Side-chain replacements in a nanobody modelled against a Pseudomonas XRE family regulator

The starting design was a 120-residue nanobody that sat against acidic loops and neighbouring strands of an XRE family transcriptional regulator from Pseudomonas. All structures and outcomes here were computed, and no affinity was measured.

Target sequence: MRHLVITGFYPDEKQDDSLQFELAVKDYELNQALAQLTESKTLEELEPGELELTEHQVRQVADLLKIDFPDGLEYFIGARAGA

Starting design: EVQLVESGGGVVQPGRSLRLSCAASGFTFSRALMHWVRQAPGKGLEWIGWILNNGKTDYNPSLKSLVTISRDDSTNTLYLQMNSLRAEDTAIYYCARRMRRPTDRSGGYWGKGTLVTVSS

The predicted pose of the binder on its target:
Amino acid sequence: MRHLVITGFYPDEKQDDSLQFELAVKDYELNQALAQLTESKTLEELEPGELELTEHQVRQVADLLKIDFPDGLEYFIGARAGA
Amino acid sequence: EVQLVESGGGVVQPGRSLRLSCAASGFTFSRALMHWVRQAPGKGLEWIGWILNNGKTDYNPSLKSLVTISRDDSTNTLYLQMNSLRAEDTAIYYCARRMRRPTDRSGGYWGKGTLVTVSS
Repeated sequence: MRHLVITGFYPDEKQDDSLQFELAVKDYELNQALAQLTESKTLEELEPGELELTEHQVRQVADLLKIDFPDGLEYFIGARAGA
Repeated sequence: EVQLVESGGGVVQPGRSLRLSCAASGFTFSRALMHWVRQAPGKGLEWIGWILNNGKTDYNPSLKSLVTISRDDSTNTLYLQMNSLRAEDTAIYYCARRMRRPTDRSGGYWGKGTLVTVSS
């Protein structure tokens, strides 16, 4: 089953692509809510790869998941296959 | 200047395996997130997967069982191993650094690609 992962990276000018933040969202209903919130799609309709989140979307995702995202990172969301 | 050069493409029979290479220069490869992407004739770009600087990988769910991405930081080389090749795997294969979805080559740094033709 597919699930969404949120990742955070330094801005390009740092020239360091190391992963700074990672959150795998395993709950099916949260994944459907995230897909709708970020792309207006169901989880199953998402294309593979990474979508960069706008600052507004980062706040919306934080509210949905009840978490804080570290400052100073660029955030992405992408679908992954099940383990 | 960033350069990415893919190689290893060619004509291959269905059912066989193939390993592509991507030679990188002009940046610190060992700190880079690298991607593989392909484009079949008449189709859009299809993300294959990525590999982090620490070697962790993730893949397009539809291709996960068929491909493996690896890297060799001592030679600045990115690899794509493809198994059980099918006619539908015929495509130009690209390596990229810091690409962005959905399939937009305007973001990131891309190679020229290497053509793989799967044909009997």

Residues are numbered sequentially along each chain, without an antibody scheme. The binder's CDR1 lay against target Phe9, Asp16 and Asp17, while its CDR3 arginines paired with carboxylates including Asp12, Asp17 and Glu74. CDR2 covered target Phe9 and Leu19 and formed salt bridges with Glu22 and Arg80, and the framework rested on target Pro48 and Gly49. Each step modified the parent sequence, meaning the best binder design up to that point.

After Asn53→Ser and Asp58→Glu in CDR2, the binder showed roughly the same predicted affinity, and the parent sequence was kept. Ser53 only grazed target Ser18, against which asparagine had rested, while Glu58 preserved the salt bridge to target Arg80. Either acid seemed able to reach that partner.

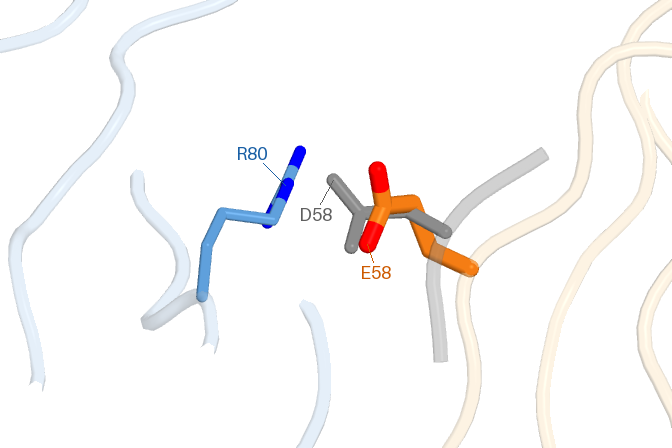
Asp58→Glu beside target Arg80, with the old side chain in gray, the new one in orange and the target in blue. Here and below, any dashes link polar atoms that lie close in one sampled model; only those that persist from model to model count as bonds in the text.

Per the model, Asp58→Ala with Gly108→Asp probably lowered affinity sharply. The variant could not be placed reliably on the target. Alanine lacks the charge to pair with target Arg80, a plausible cause, although the new CDR3 acid may also have mattered, even though Gly108 had made no consistent contact.

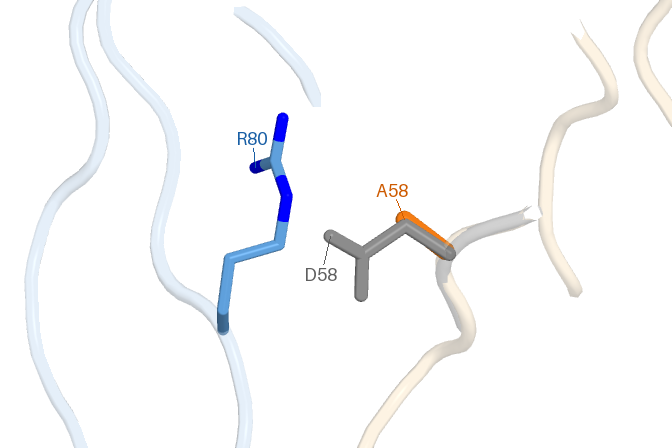
Asp58→Ala near target Arg80, with the variant superimposed on the earlier design's pose.

By the model's reckoning, the Asn53→His variant was a weaker binder than the parent sequence. Histidine still lay against target Ser18, but binder Leu33 lost its packing against target Asp17, as did binder Pro61 against target Pro48. The larger ring may have shifted how the whole nanobody sat.

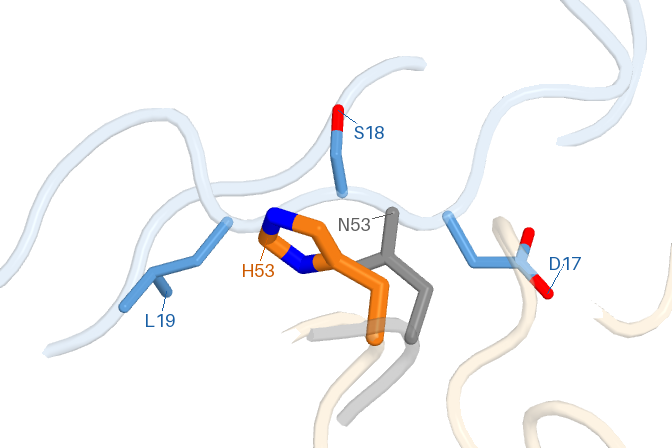
Asn53→His with target Asp17, Ser18 and Leu19.

The variant carrying Arg31→Thr and Asp58→Ser was classed as affinity-lowering in the prediction. No dependable pose emerged. Arg31 in CDR1 had paired with target Asp16, and Asp58 with target Arg80. Short, neutral side chains could sustain neither salt bridge, but the two effects were not separated.

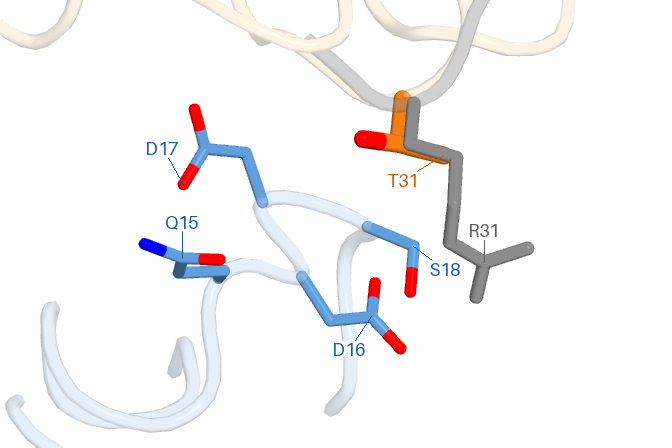
Arg31→Thr with target Gln15, Asp16, Asp17 and Ser18.

Against the parent sequence, Asn53→Tyr was predicted to leave the nanobody a poorer binder. Its placement was uncertain, so the new contacts could not be read. Together with histidine and serine, the result suggested that the space beside target Ser18 suited small polar side chains better than rings.

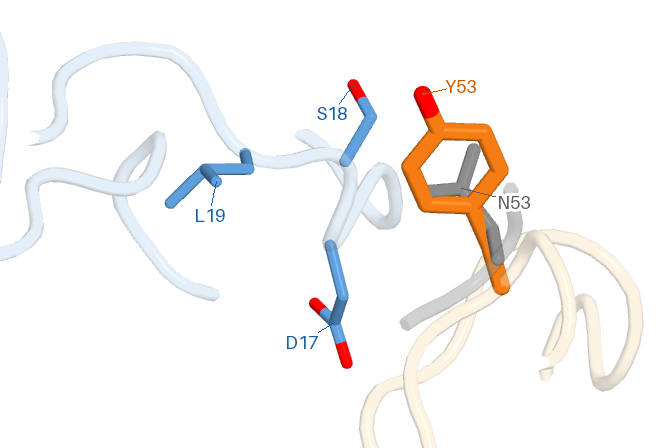
Asn53→Tyr with target Asp17, Ser18 and Leu19.

After Arg31→Lys, the binder gained predicted affinity and became the parent sequence. Lysine kept the packing against target Asp16 and the main-chain hydrogen bond with Asp17, but gave up the Asp16 salt bridge. Binder Pro102 newly met target Gly49, so better overall seating may have outweighed the lost ion pair.

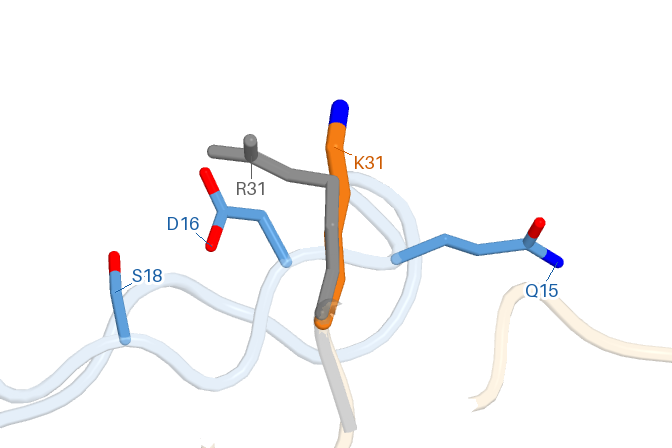
Arg31→Lys with target Gln15, Asp16 and Ser18.

According to the model, Lys56→Arg with Asp58→Glu probably raised affinity, and both were carried forward. The respective salt bridges to target Glu22 and Arg80 persisted, and binder Trp50 gained a hydrogen bond to target Glu50. The longer side chains may have let CDR2 settle differently. Glu58 had brought no gain alongside Ser53, however, and neither replacement could be credited alone.

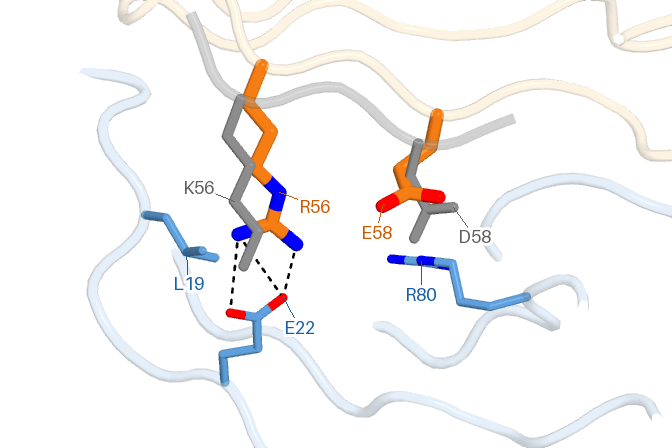
Lys56→Arg and Asp58→Glu with target Leu19, Glu22 and Arg80.

The model judged the variant with Trp50→Asp and Arg101→Tyr a far weaker binder than the parent sequence. It found no convincing arrangement of the complex. Trp50 had packed against and hydrogen-bonded to target Glu50, and Arg101 had leaned on target Leu51. An aspartate facing Glu50 could have been repelled, though the tyrosine's share remained unknown.

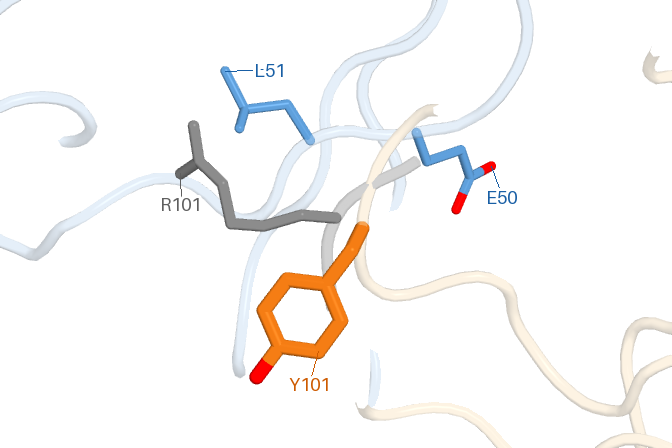
Arg101→Tyr with target Glu50 and Leu51.

Glu58→Tyr was computed to be strongly affinity-lowering. Tyrosine still lay against target Arg80 but could not form the salt bridge, and binder Trp50 lost its hydrogen bond to target Glu50 while gaining contact with Phe9. This single replacement suggested that position 58 needed a negative charge as well as packing.

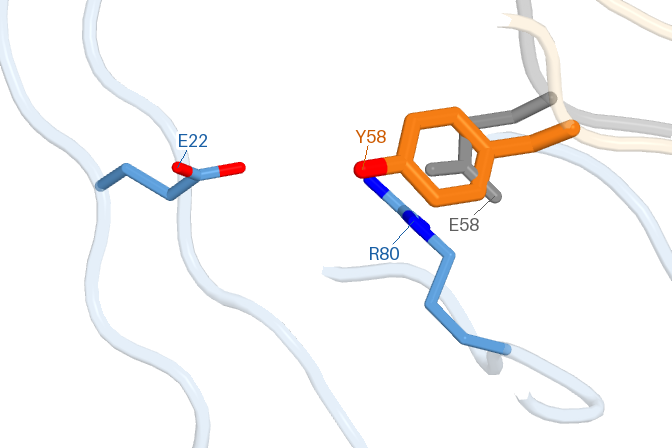
Glu58→Tyr with target Glu22 and Arg80.

Leu52→Ile with Glu58→Asp was predicted to leave a much poorer binder than the parent sequence. The β-branched isoleucine kept contact with target Leu19 but lost Phe9, while Asp58 still paired with target Arg80. Binder Trp50 again exchanged its hydrogen bond for contact with Phe9. With charge unchanged, altered shape or reach was the likely cause.

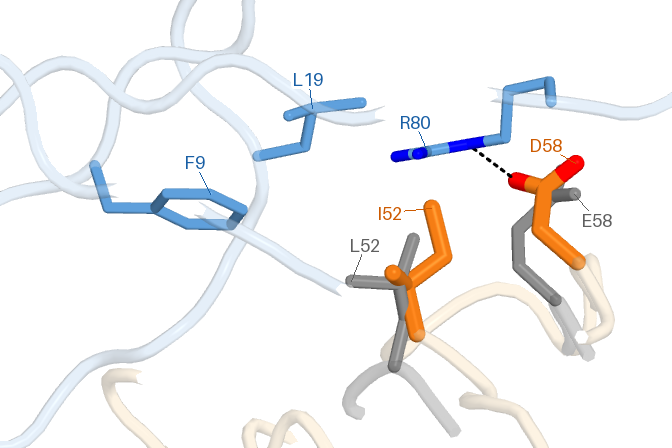
Leu52→Ile and Glu58→Asp with target Phe9, Leu19 and Arg80.

After Lys31→Arg and Arg56→Lys, the binder showed a large loss in modelled affinity. Arg31 recovered its salt bridge to target Asp16 but no longer packed against it, Lys56 still paired with target Glu22, and binder Trp50 made the same exchange as before. Restoring these two starting residues suggested that basic side chains were not freely interchangeable.

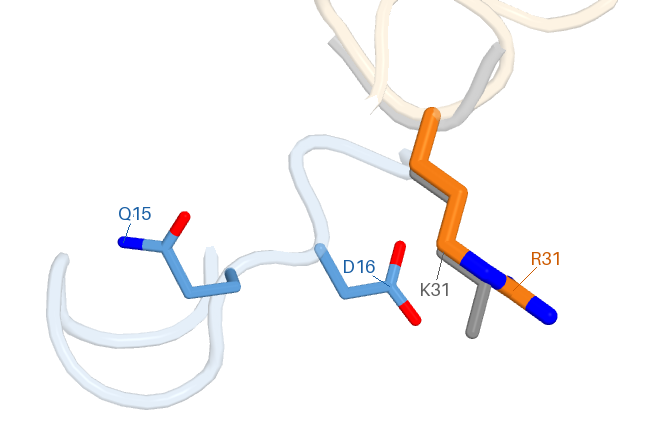
Lys31→Arg with target Gln15 and Asp16.

Per the model, Leu33→Ile with Arg101→Ile probably reduced affinity greatly. The binding mode was left unresolved. Leu33 had nestled against target Phe9 and Asp17, with its backbone hydrogen-bonded to the latter. Branching close to that backbone may have disturbed the fit, although the change at position 101, beside target Leu51, could also have contributed.

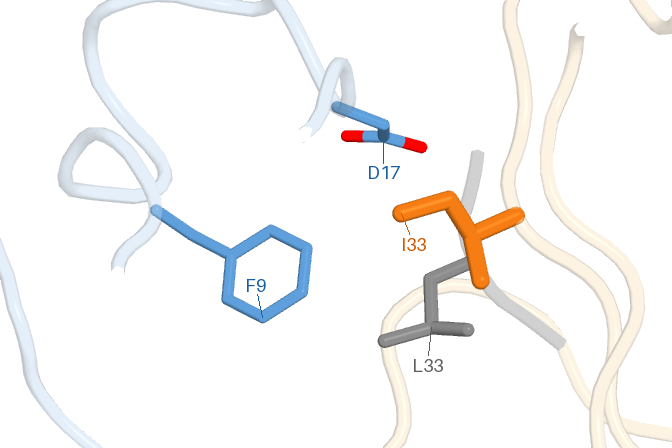
Leu33→Ile with target Phe9 and Asp17.

By the model's estimate, the variant with Glu58→Phe and Arg98→Lys bound far more weakly than the parent sequence. It had no trustworthy pose. Arg98 had bridged target Asp12, Asp17 and Glu74 and hydrogen-bonded to the Tyr10 backbone, a network that lysine's single amine would struggle to reproduce. Yet removing the acid at position 58 might have sufficed, as the earlier tyrosine implied.

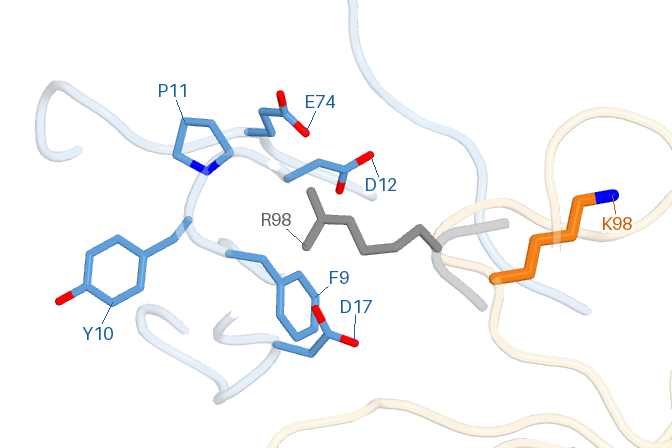
Arg98→Lys with target Phe9, Tyr10, Pro11, Asp12, Asp17 and Glu74.

The prediction marked Arg97→Lys with Tyr109→Gly as severely affinity-lowering. The complex could not be modelled with confidence. Arg97 had paired with target Asp17, whereas Tyr109 had only brushed target Asp12. Either a poorer ion pair or a CDR3 loosened by glycine could have been responsible.

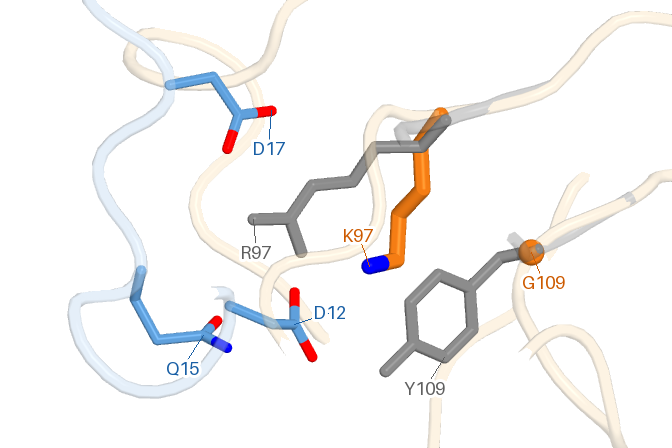
Arg97→Lys and Tyr109→Gly superimposed on the earlier design's pose, with target Asp12, Gln15 and Asp17.

Leu33→Met was predicted to leave binding essentially unchanged, and leucine was retained. Methionine reproduced the packing against target Phe9 and Asp17 and the backbone hydrogen bond to Asp17. A flexible hydrophobic chain without β-branching apparently filled the same space.

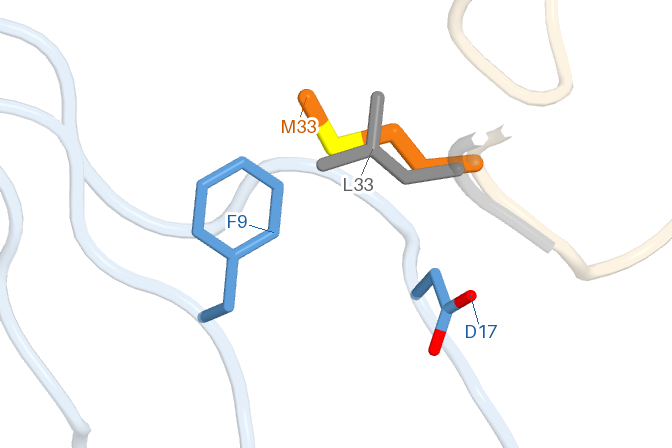
Leu33→Met with target Phe9 and Asp17.

After Met99→Ile and Arg101→Gly, the binder showed a gain in predicted affinity, and both entered the parent sequence. Ile99, like methionine, scarcely reached target Phe76. Gly101 only skimmed target Glu50 and Leu51, but binder Pro102 now packed against Leu51 and Pro48, perhaps because glycine let the loop bend closer. The gain came despite binder Arg56 approaching the like-charged target Arg80, and despite losing the Trp50 hydrogen bond and the packing of Leu52 and Arg100 against target Phe9 and Glu52, respectively. Neither replacement was introduced alone.

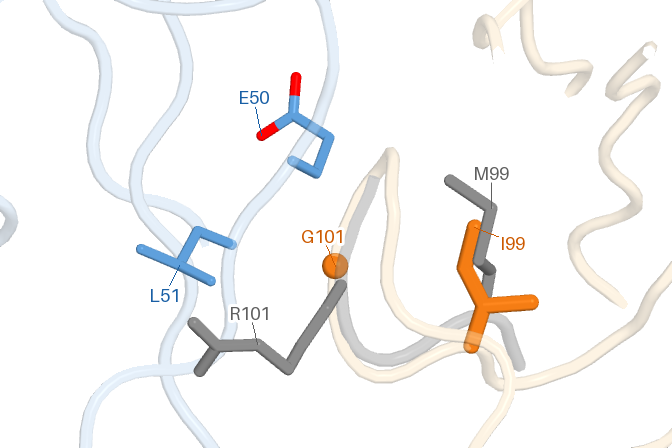
Met99→Ile and Arg101→Gly with target Glu50 and Leu51.

According to the model, Ile99→Ala probably lowered affinity steeply, and it was not kept. Both residues made only marginal contact with target Phe76, so direct contacts did not explain the loss. Binder Arg100 traded its main-chain hydrogen bond with target Glu52 for packing and a salt bridge. Binder Lys31 lost its packing against target Asp16, while Leu52 regained target Phe9. A bulky residue at position 99 may have supported the shape of CDR3.

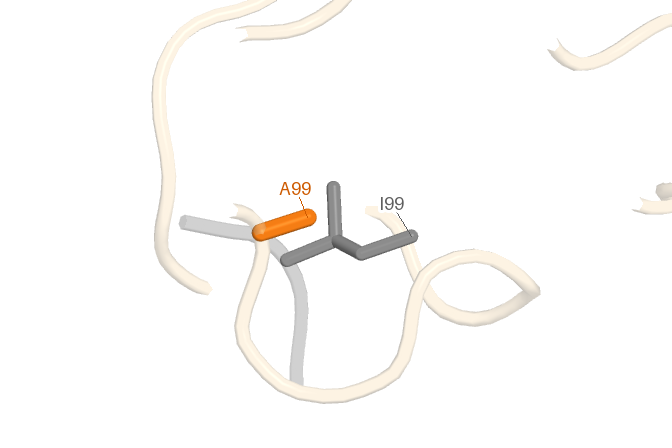
Ile99→Ala, with no target residue close enough to be drawn.

The best design of the series carried Arg31→Lys, Lys56→Arg, Asp58→Glu, Met99→Ile and Arg101→Gly. It ranked far above the start and had a confidently predicted interface.

Final design: EVQLVESGGGVVQPGRSLRLSCAASGFTFSKALMHWVRQAPGKGLEWIGWILNNGRTEYNPSLKSLVTISRDDSTNTLYLQMNSLRAEDTAIYYCARRIRGPTDRSGGYWGKGTLVTVSS

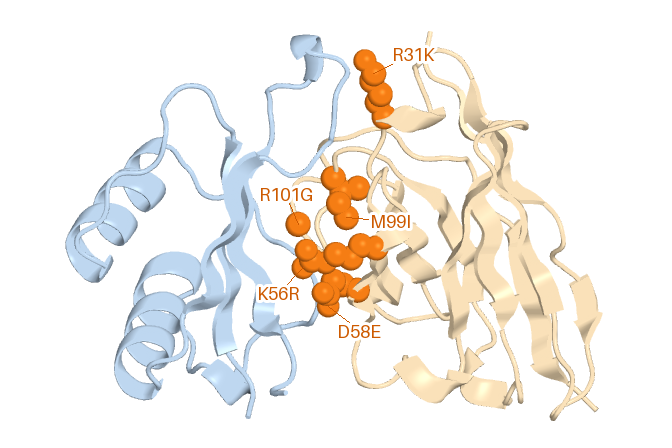
The final complex, with the target in pale blue, the binder in pale orange and side chains that differ from the start as orange spheres.

Overall, the predictions favored a binder that met the target's acidic cluster of Asp12, Asp17 and Glu74 with Arg97 and Arg98, and that answered target Glu22 and Arg80 with arginine at 56 and an acid at 58, glutamate in the best design. They preferred lysine at 31, leucine or methionine at 33 and a small polar residue at 53. Binder Trp47, Trp50 and Pro102 packed along the target loop from Pro48 to Leu51, and Leu52 covered target Leu19, while CDR3 fared best with isoleucine at 99 alongside glycine at 101. The predictions disfavored removing the acid at 58, placing a ring at 53 and shrinking residue 99 to alanine. Less certainly, because these were tried only in pairs, they also disfavored an acid at 50, isoleucine at 33 or 52, and lysine at 97 or 98.